Biochemist: A methionine on one of the target's helices lies among nonpolar side chains, with acidic residues nearby. This is the site on bacterial acyl carrier protein that our nanobody faces.

The target sequence: MDSKLQKIFAETIGISIDKIADDLKYSSIPEWDSITHMTLIAVIEQEFDIMIDAEDVIDMNSFAKAKEIVAKYMD

The starting nanobody: QVQLVESGGGLVQPGGSLRLSCAASGFTFRTSLMSWVRQAPGEGFEWVSSILRGGSTVDGDSAKGRFTTSRDDAKNTLYLQMSNLQPEDTGVYYCATVQVDPYLNAIWSWGQGTQVTVSS

Here is the predicted structure of the unmutated complex.
């Protein structure tokens, strides 16, 4: 789960996979902006076959948080 | 063959209201994430809002408290109800959606846009 999510982040945001660390935060780099954020949601929903609630979409503001949120829906 | 056609733009005075519509075809609308994006003259694109499959919305700072995004899955139509419009809201408003292929490539499709002009 975590390595698959890391690859999704790297490909969608367009940065090196080793830059996808727990402390990577939304809007801390220009590549992770609002449009890219919604793109991440679409890719994650399709890859993991989940439907993320709007509150969790807003709360997904770091890679660490993304792992927590996706794990919640994988139950 | 995704098709998105925006309408409802126009000239309004500050404080006025407009309702934008986007007619969608060529994809499964009811399961797609839909977005409104705008571009002011001489500026880059600004994300306005997105609406999820379940009808919940995620709003950008420019939309909070003034704009309401909704969808009618039976009519394949996305709406943006705008109120208390100000000159800084002037721009071309685009309906957009993202499709993810089996290789996880994300491809955005955009309409031609509808012009909103807020001027006294």
């Amino acid at each position: 789960m975590d390595s698959k999510l890391q690859k999704i982040f790297a490909e969608t945001i367009g940065i090196s996979i080793d830059k996808i660390a727990d402390d990577l935060k939304y809007s801390s780099i220009p590549e992770w902006d609002s449009i890219t954020h919604m793109t991440l949601i679409a890719v994650i929903e399709q890859e993991f076959d989940i439907m993320i609630d709007a509150e969790d979409v807003i709360d997904m503001n770091s890679f660490a948080k993304a792992k927590e949120i996706v794990a919640k829906y994988m139950d | 063959q995704v098709q998105l056609v925006e309408s409802g733009g126009g000239l309004v005075q500050p404080g006025g209201s407009l309702r934008l519509s986007c007619a969608a075809s060529g994809f499964t609308f009811r399961t797609s994430l839909m977005s409104w994006v705008r571009q002011a003259p001489g500026e880059g694109f600004e994300w306005v809002s997105s609406i999820l499959r379940g009808g919940s919305t995620v709003d950008g700072d420019s939309a909070k408290g003034r704009f309401t995004t909704s969808r009618d899955d039976a009519k394949n139509t996305l709406y943006l109800q705008m109120s208390n419009l100000q000159p800084e809201d002037t721009g071309v408003y685009y309906c957009a959606t993202v499709q993810v292929d089996p290789y996880l490539n994300a491809i955005w499709s955009w309409g031609q846009g509808t012009q909103v002009t807020v001027s006294s």

With each chain numbered sequentially, how do they meet?

Structural biologist: That methionine is target M38, contacted by binder L33 in CDR1, framework W47 and S50 in CDR2. CDR2 also reaches target I50, M51, A54 and V57, while CDR3 lies along the helix from I35 to E47. All structures and binding effects here are predictions from computer models, not measurements. Each mutant is built on and compared with the reference, the best design so far.

Biochemist: What happens with R53M and A106Y together?

Structural biologist: Binder R53, in CDR2, hydrogen-bonds to the backbone of target I50 and rests on M51; A106, in CDR3, only grazes target T39 and V43. The pair is predicted to impair binding, and no reliable pose emerges. Tyrosine may be too bulky, but the two effects cannot be separated.

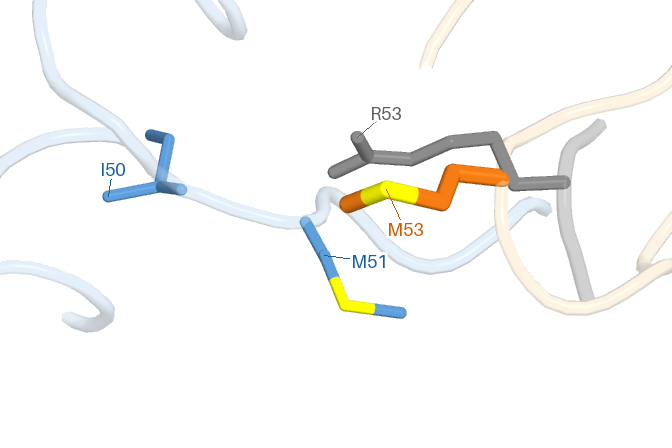
R53M near target I50 and M51, with the old side chain gray, the new one orange and target residues blue. In every panel, a dashed line is a polar contact in that particular model; the discussion ignores those that don't recur across predictions.

Biochemist: And A106P alone, at that light contact with target T39 and V43?

Structural biologist: It is predicted to improve binding and becomes the reference. Proline packs against target T12 and T39, perhaps filling a shallow space while stiffening the loop. Binder V98 gains contact with target T39 and takes over V100's backbone hydrogen bond to Q46, while binder L33 loses M38.

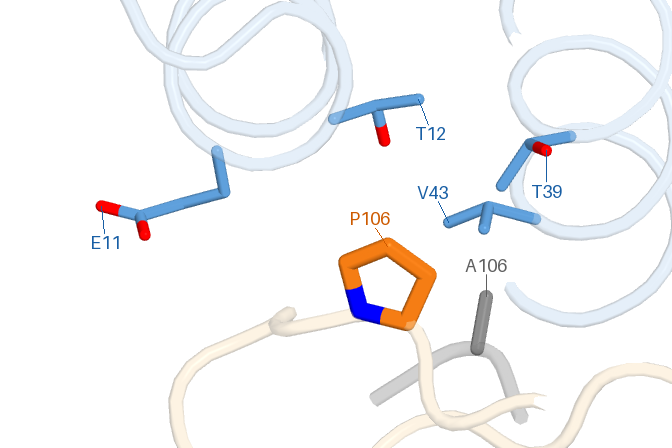
A106P with target E11, T12, T39 and V43.

Biochemist: What about R53P?

Structural biologist: The arginine now hydrogen-bonds to the backbone of target E45 and I50, packs on E45 and M51, and forms a salt bridge with D49. Predicted binding is essentially unchanged, so R53 stays. Proline keeps only the packing, while binder V100 gains target Q46 and E47, which may offset the lost polar bonds.

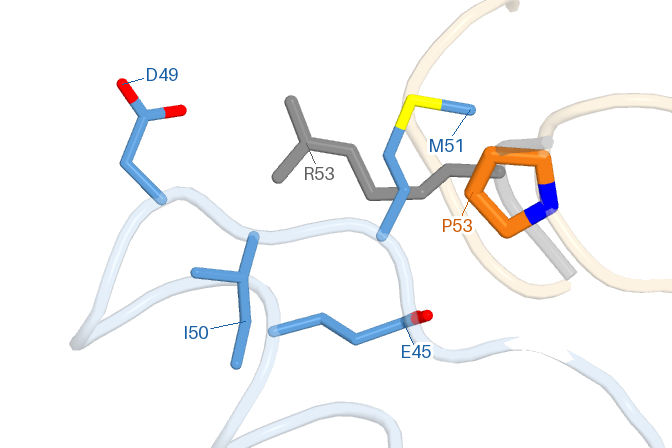
R53P with target E45, D49, I50 and M51.

Biochemist: How does V100P fare in CDR3, where the valine touches target V43?

Structural biologist: The predicted effect is negative. Proline contacts target A42, V43 and Q46 and hydrogen-bonds to Q46 through its backbone, but binder V98 loses its own bond there and L104 leaves target E47. Local gains may come at the expense of the rest of the loop.

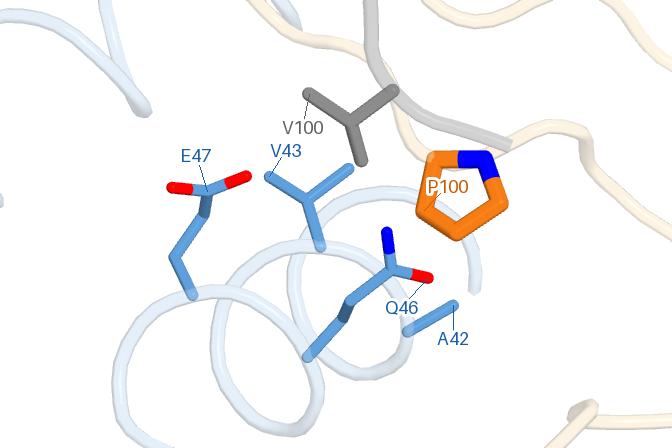
V100P with target A42, V43, Q46 and E47.

Biochemist: And V98W, in the same loop?

Structural biologist: V98 lies against target T39 and A42, with its backbone bonded to Q46. Tryptophan is predicted to weaken binding sharply, and the model finds no convincing arrangement. There is probably no room for a double ring so close to the helix.

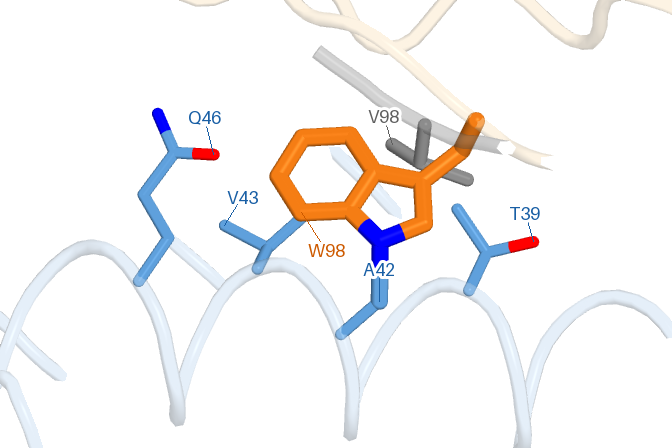
V98W with target T39, A42, V43 and Q46.

Biochemist: S50 sits against target M38. What does S50R do?

Structural biologist: It scores far below the reference, without a dependable pose. A long, charged side chain probably fits poorly where a small one meets the methionine.

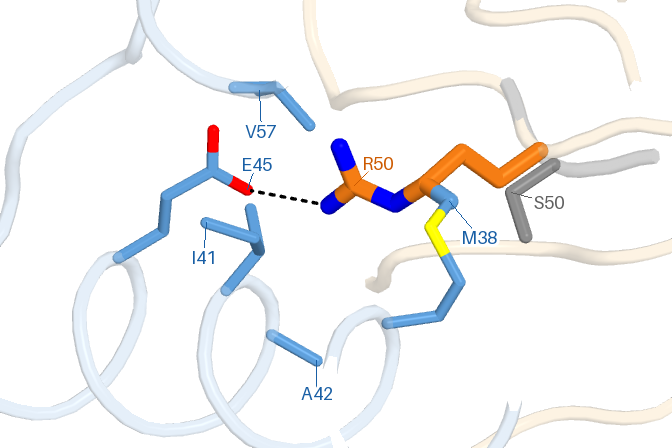
S50R with target M38, I41, A42, E45 and V57.

Biochemist: Suppose we combine L33I and L52M?

Structural biologist: L33 contacts target I41 and A42; L52, in CDR2, contacts target A54 and V57. This mutant is predicted to bind more tightly, and both substitutions carry forward. Each keeps its partners and adds target M38. Binder S56 gains a hydrogen bond to target A54's backbone and V100 gains A42 and Q46, although R53 loses its salt bridge to D49. Closer enclosure of M38 may explain the gain, but neither substitution can be credited alone.

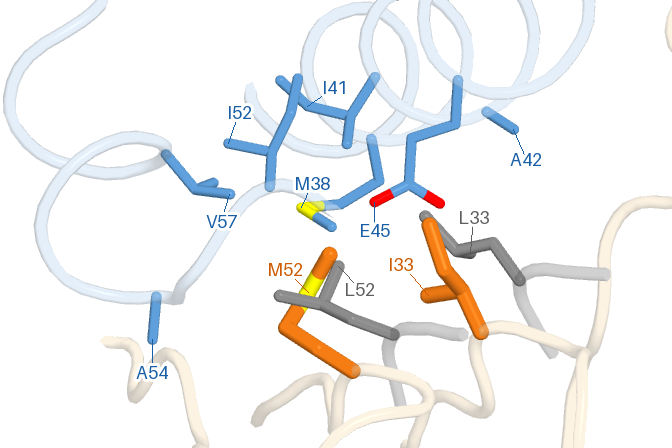
L33I and L52M with target M38, I41, A42, E45, I52, A54 and V57.

Biochemist: That methionine spans target M38, A54 and V57. What about M52I?

Structural biologist: The predicted effect is strongly negative. Isoleucine touches only target D53 and A54. Binder V58 trades target A54 and V57 for M38, and binder S56 loses its hydrogen bond. Leucine and methionine both reached V57, so branching next to the backbone may misdirect this side chain.

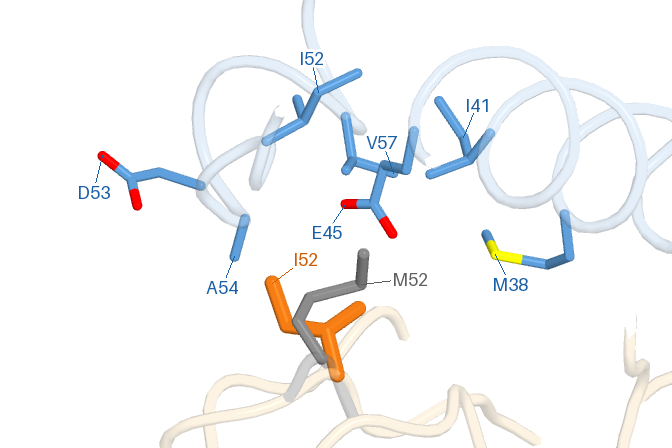
M52I with target M38, I41, E45, I52, D53, A54 and V57.

Biochemist: What of R53L?

Structural biologist: In this reference, the arginine simply rests on target M51. Leucine is predicted to weaken binding, although it keeps that contact. The contacts do not explain the loss, and proline's earlier neutral result argues against a strict need for charge.

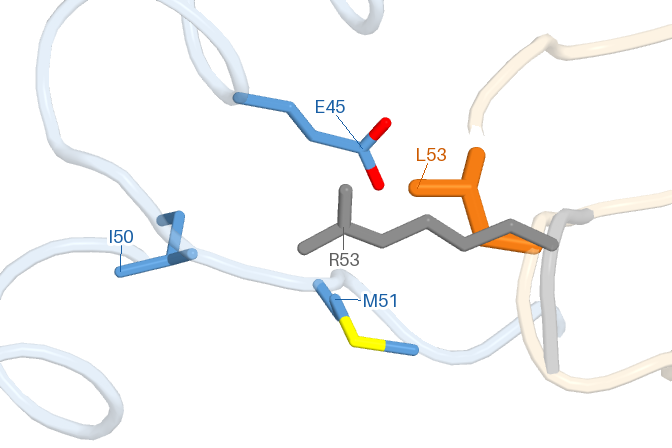
R53L with target E45, I50 and M51.

Biochemist: And S50L, putting a nonpolar side chain where serine meets target M38?

Structural biologist: It is predicted to impair binding severely, with no trustworthy pose. Since arginine and leucine fare alike, size is the likelier problem than charge.

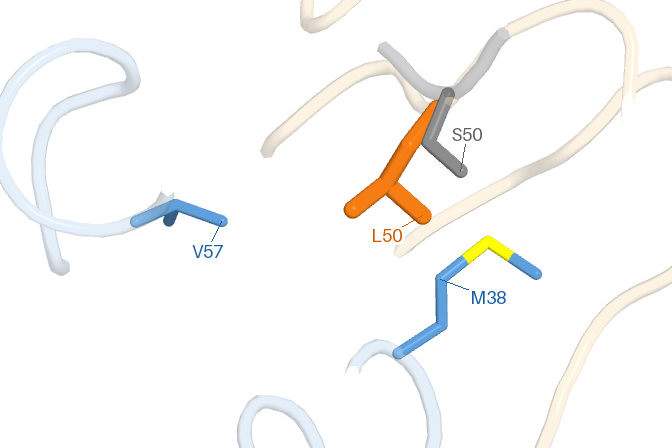
S50L with target M38 and V57.

Biochemist: P106 now touches target T39 and V43. How does P106L compare?

Structural biologist: Leucine scores far below proline and yields no settled complex. It may crowd the helix or release a loop shape that proline holds. Crowding would also fit the earlier mutant containing tyrosine.

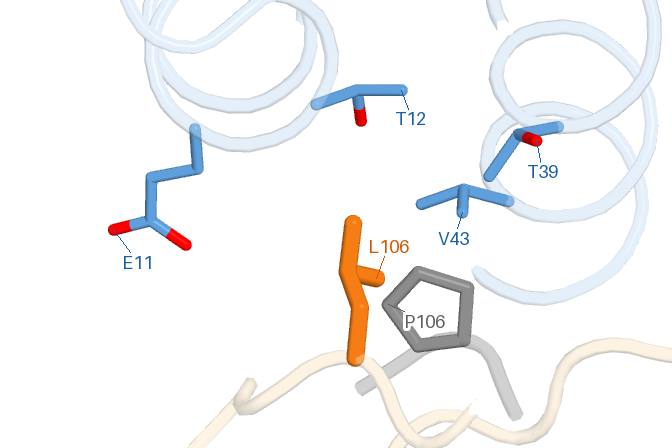
P106L with target E11, T12, T39 and V43.

Biochemist: What does S56T do in CDR2?

Structural biologist: The serine touches target A54 and hydrogen-bonds to its backbone. Threonine is predicted to bind much more weakly. The packing survives but the bond disappears, perhaps because the added methyl group turns the hydroxyl away.

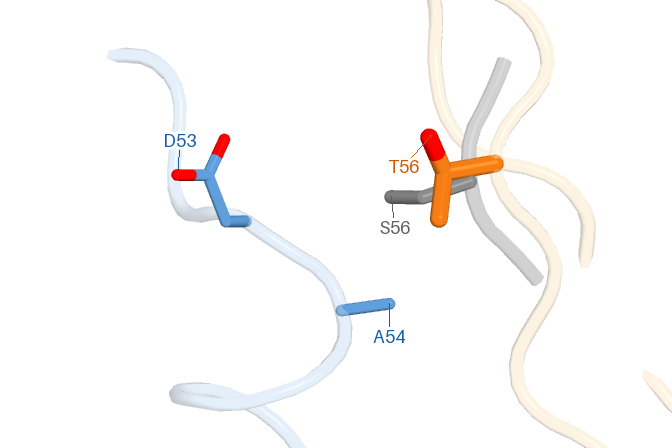
S56T with target D53 and A54.

Biochemist: And I33H, where isoleucine contacts target M38, I41 and A42?

Structural biologist: The mutant scores far below the reference. Histidine keeps M38 and hydrogen-bonds to target E45, which also forms a salt bridge with binder R53. But I41 and A42 are lost, along with binder S56's hydrogen bond and V58's packing on target A54 and V57. New polar bonds apparently cannot replace this nonpolar fit.

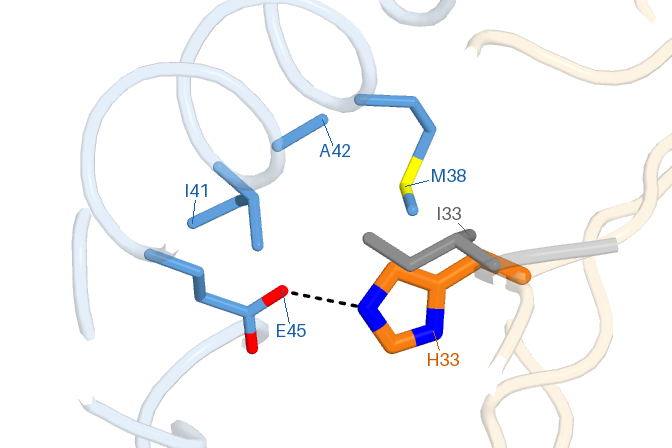
I33H with target M38, I41, A42 and E45.

Biochemist: V100 now lies over target A42, V43 and Q46. What happens with V100R?

Structural biologist: The predicted effect is negative and large, and the pose is left uncertain. Despite acidic target residues nearby, this spot seems to suit valine better than either a long, charged chain or a rigid proline.

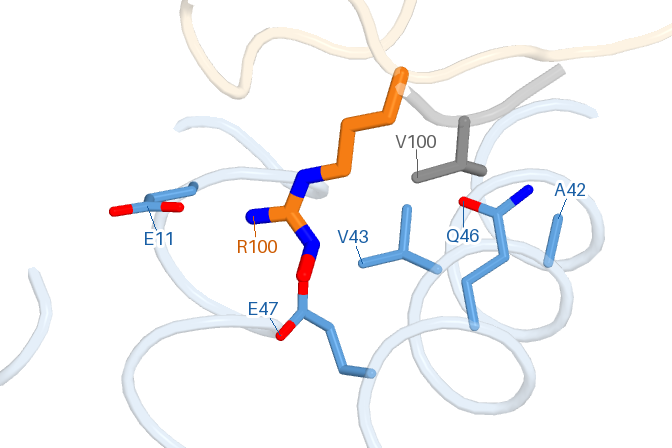
V100R with target E11, A42, V43, Q46 and E47.

Biochemist: Next door, D101 just brushes target Q46. What about D101S?

Structural biologist: It is predicted to impair binding. Serine makes no persistent target contact, and binder L104 loses target V43 and E47. The aspartate may help shape CDR3 so that the leucine can reach them.

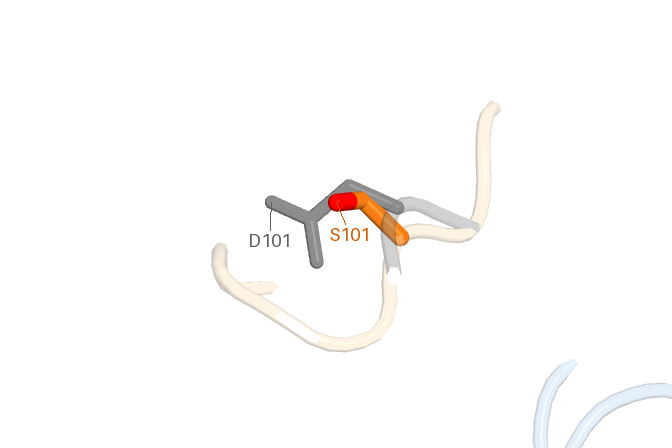
D101S, with no target residue close enough to be drawn.

Biochemist: How about S56Y, replacing the serine bonded to target A54's backbone?

Structural biologist: Tyrosine is predicted to weaken binding greatly, and no credible pose results. Together with threonine, this suggests that a hydroxyl must be compact and precisely placed here.

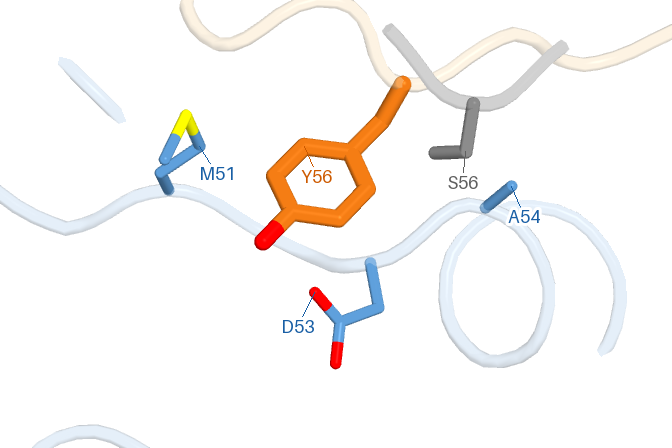
S56Y with target M51, D53 and A54.

Biochemist: G54, in CDR2, has only a glancing contact with target M51. What does G54T do?

Structural biologist: It is predicted to strengthen binding and becomes the reference. Threonine packs against M51 and hydrogen-bonds to target D53. Binder S56 also bonds to D53, and R53 forms a salt bridge with target E45. Threonine's methyl and hydroxyl probably suit this pairing of a nonpolar and an acidic neighbor.

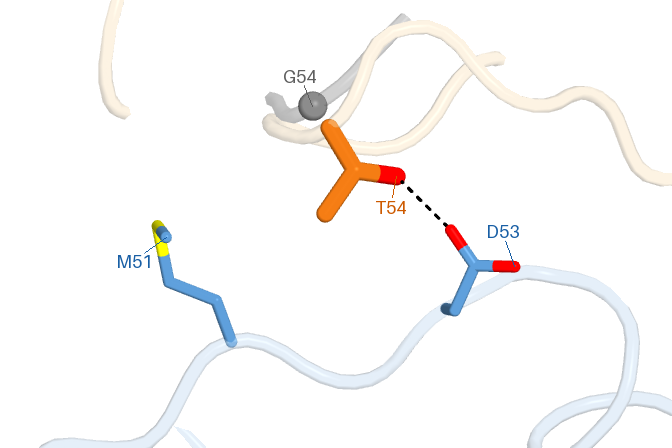
G54T with target M51 and D53.

Biochemist: And V58I in CDR2, where the valine meets target A54, V57 and I58?

Structural biologist: The mutant is predicted to bind more weakly, so valine stays. Isoleucine keeps those partners and adds target M38, so the contacts offer no clear explanation.

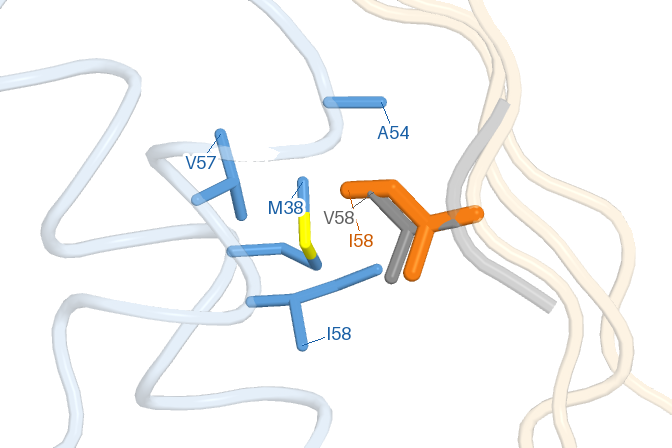
V58I with target M38, A54, V57 and I58.

Biochemist: Which design comes out best overall?

Structural biologist: The one carrying L33I, L52M, G54T and A106P. It is predicted to bind far more tightly than the starting nanobody, though confidence in its interface is only moderate.

Its sequence: QVQLVESGGGLVQPGGSLRLSCAASGFTFRTSIMSWVRQAPGEGFEWVSSIMRTGSTVDGDSAKGRFTTSRDDAKNTLYLQMSNLQPEDTGVYYCATVQVDPYLNPIWSWGQGTQVTVSS

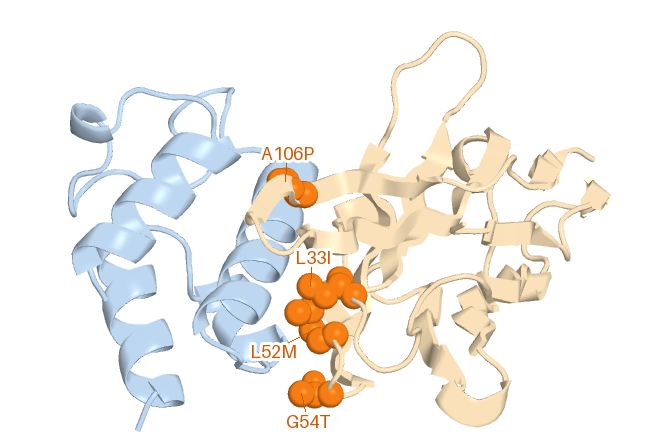
The final complex, with the target pale blue, the binder pale orange and side chains that differ from the start as orange spheres.

Biochemist: So what does this target want from a binder?

Structural biologist: The predictions favor a close, mostly nonpolar fit around target M38, provided by binder I33, M52 and a small S50, along with W47 and W108, which were never varied. Binder M52 and V58 cover target A54 and V57. Along the helix from target T39 to E47, compact V98, V100 and P106 are preferred, with L104 extending the contact and D101 possibly supporting it.

At the target's loop, the predictions favor small hydroxyl side chains: binder T54 and S56 both bond to target D53, and S56 also to the backbone of A54. Binder R53 pairs with target E45, though proline was tolerated there in an earlier reference.

They argue against added bulk at binder positions 50, 56, 58, 98, 100 and 106, a polar ring at 33, and branching next to the backbone at 52. Extra contacts alone are a poor guide, especially when they displace those of neighboring residues.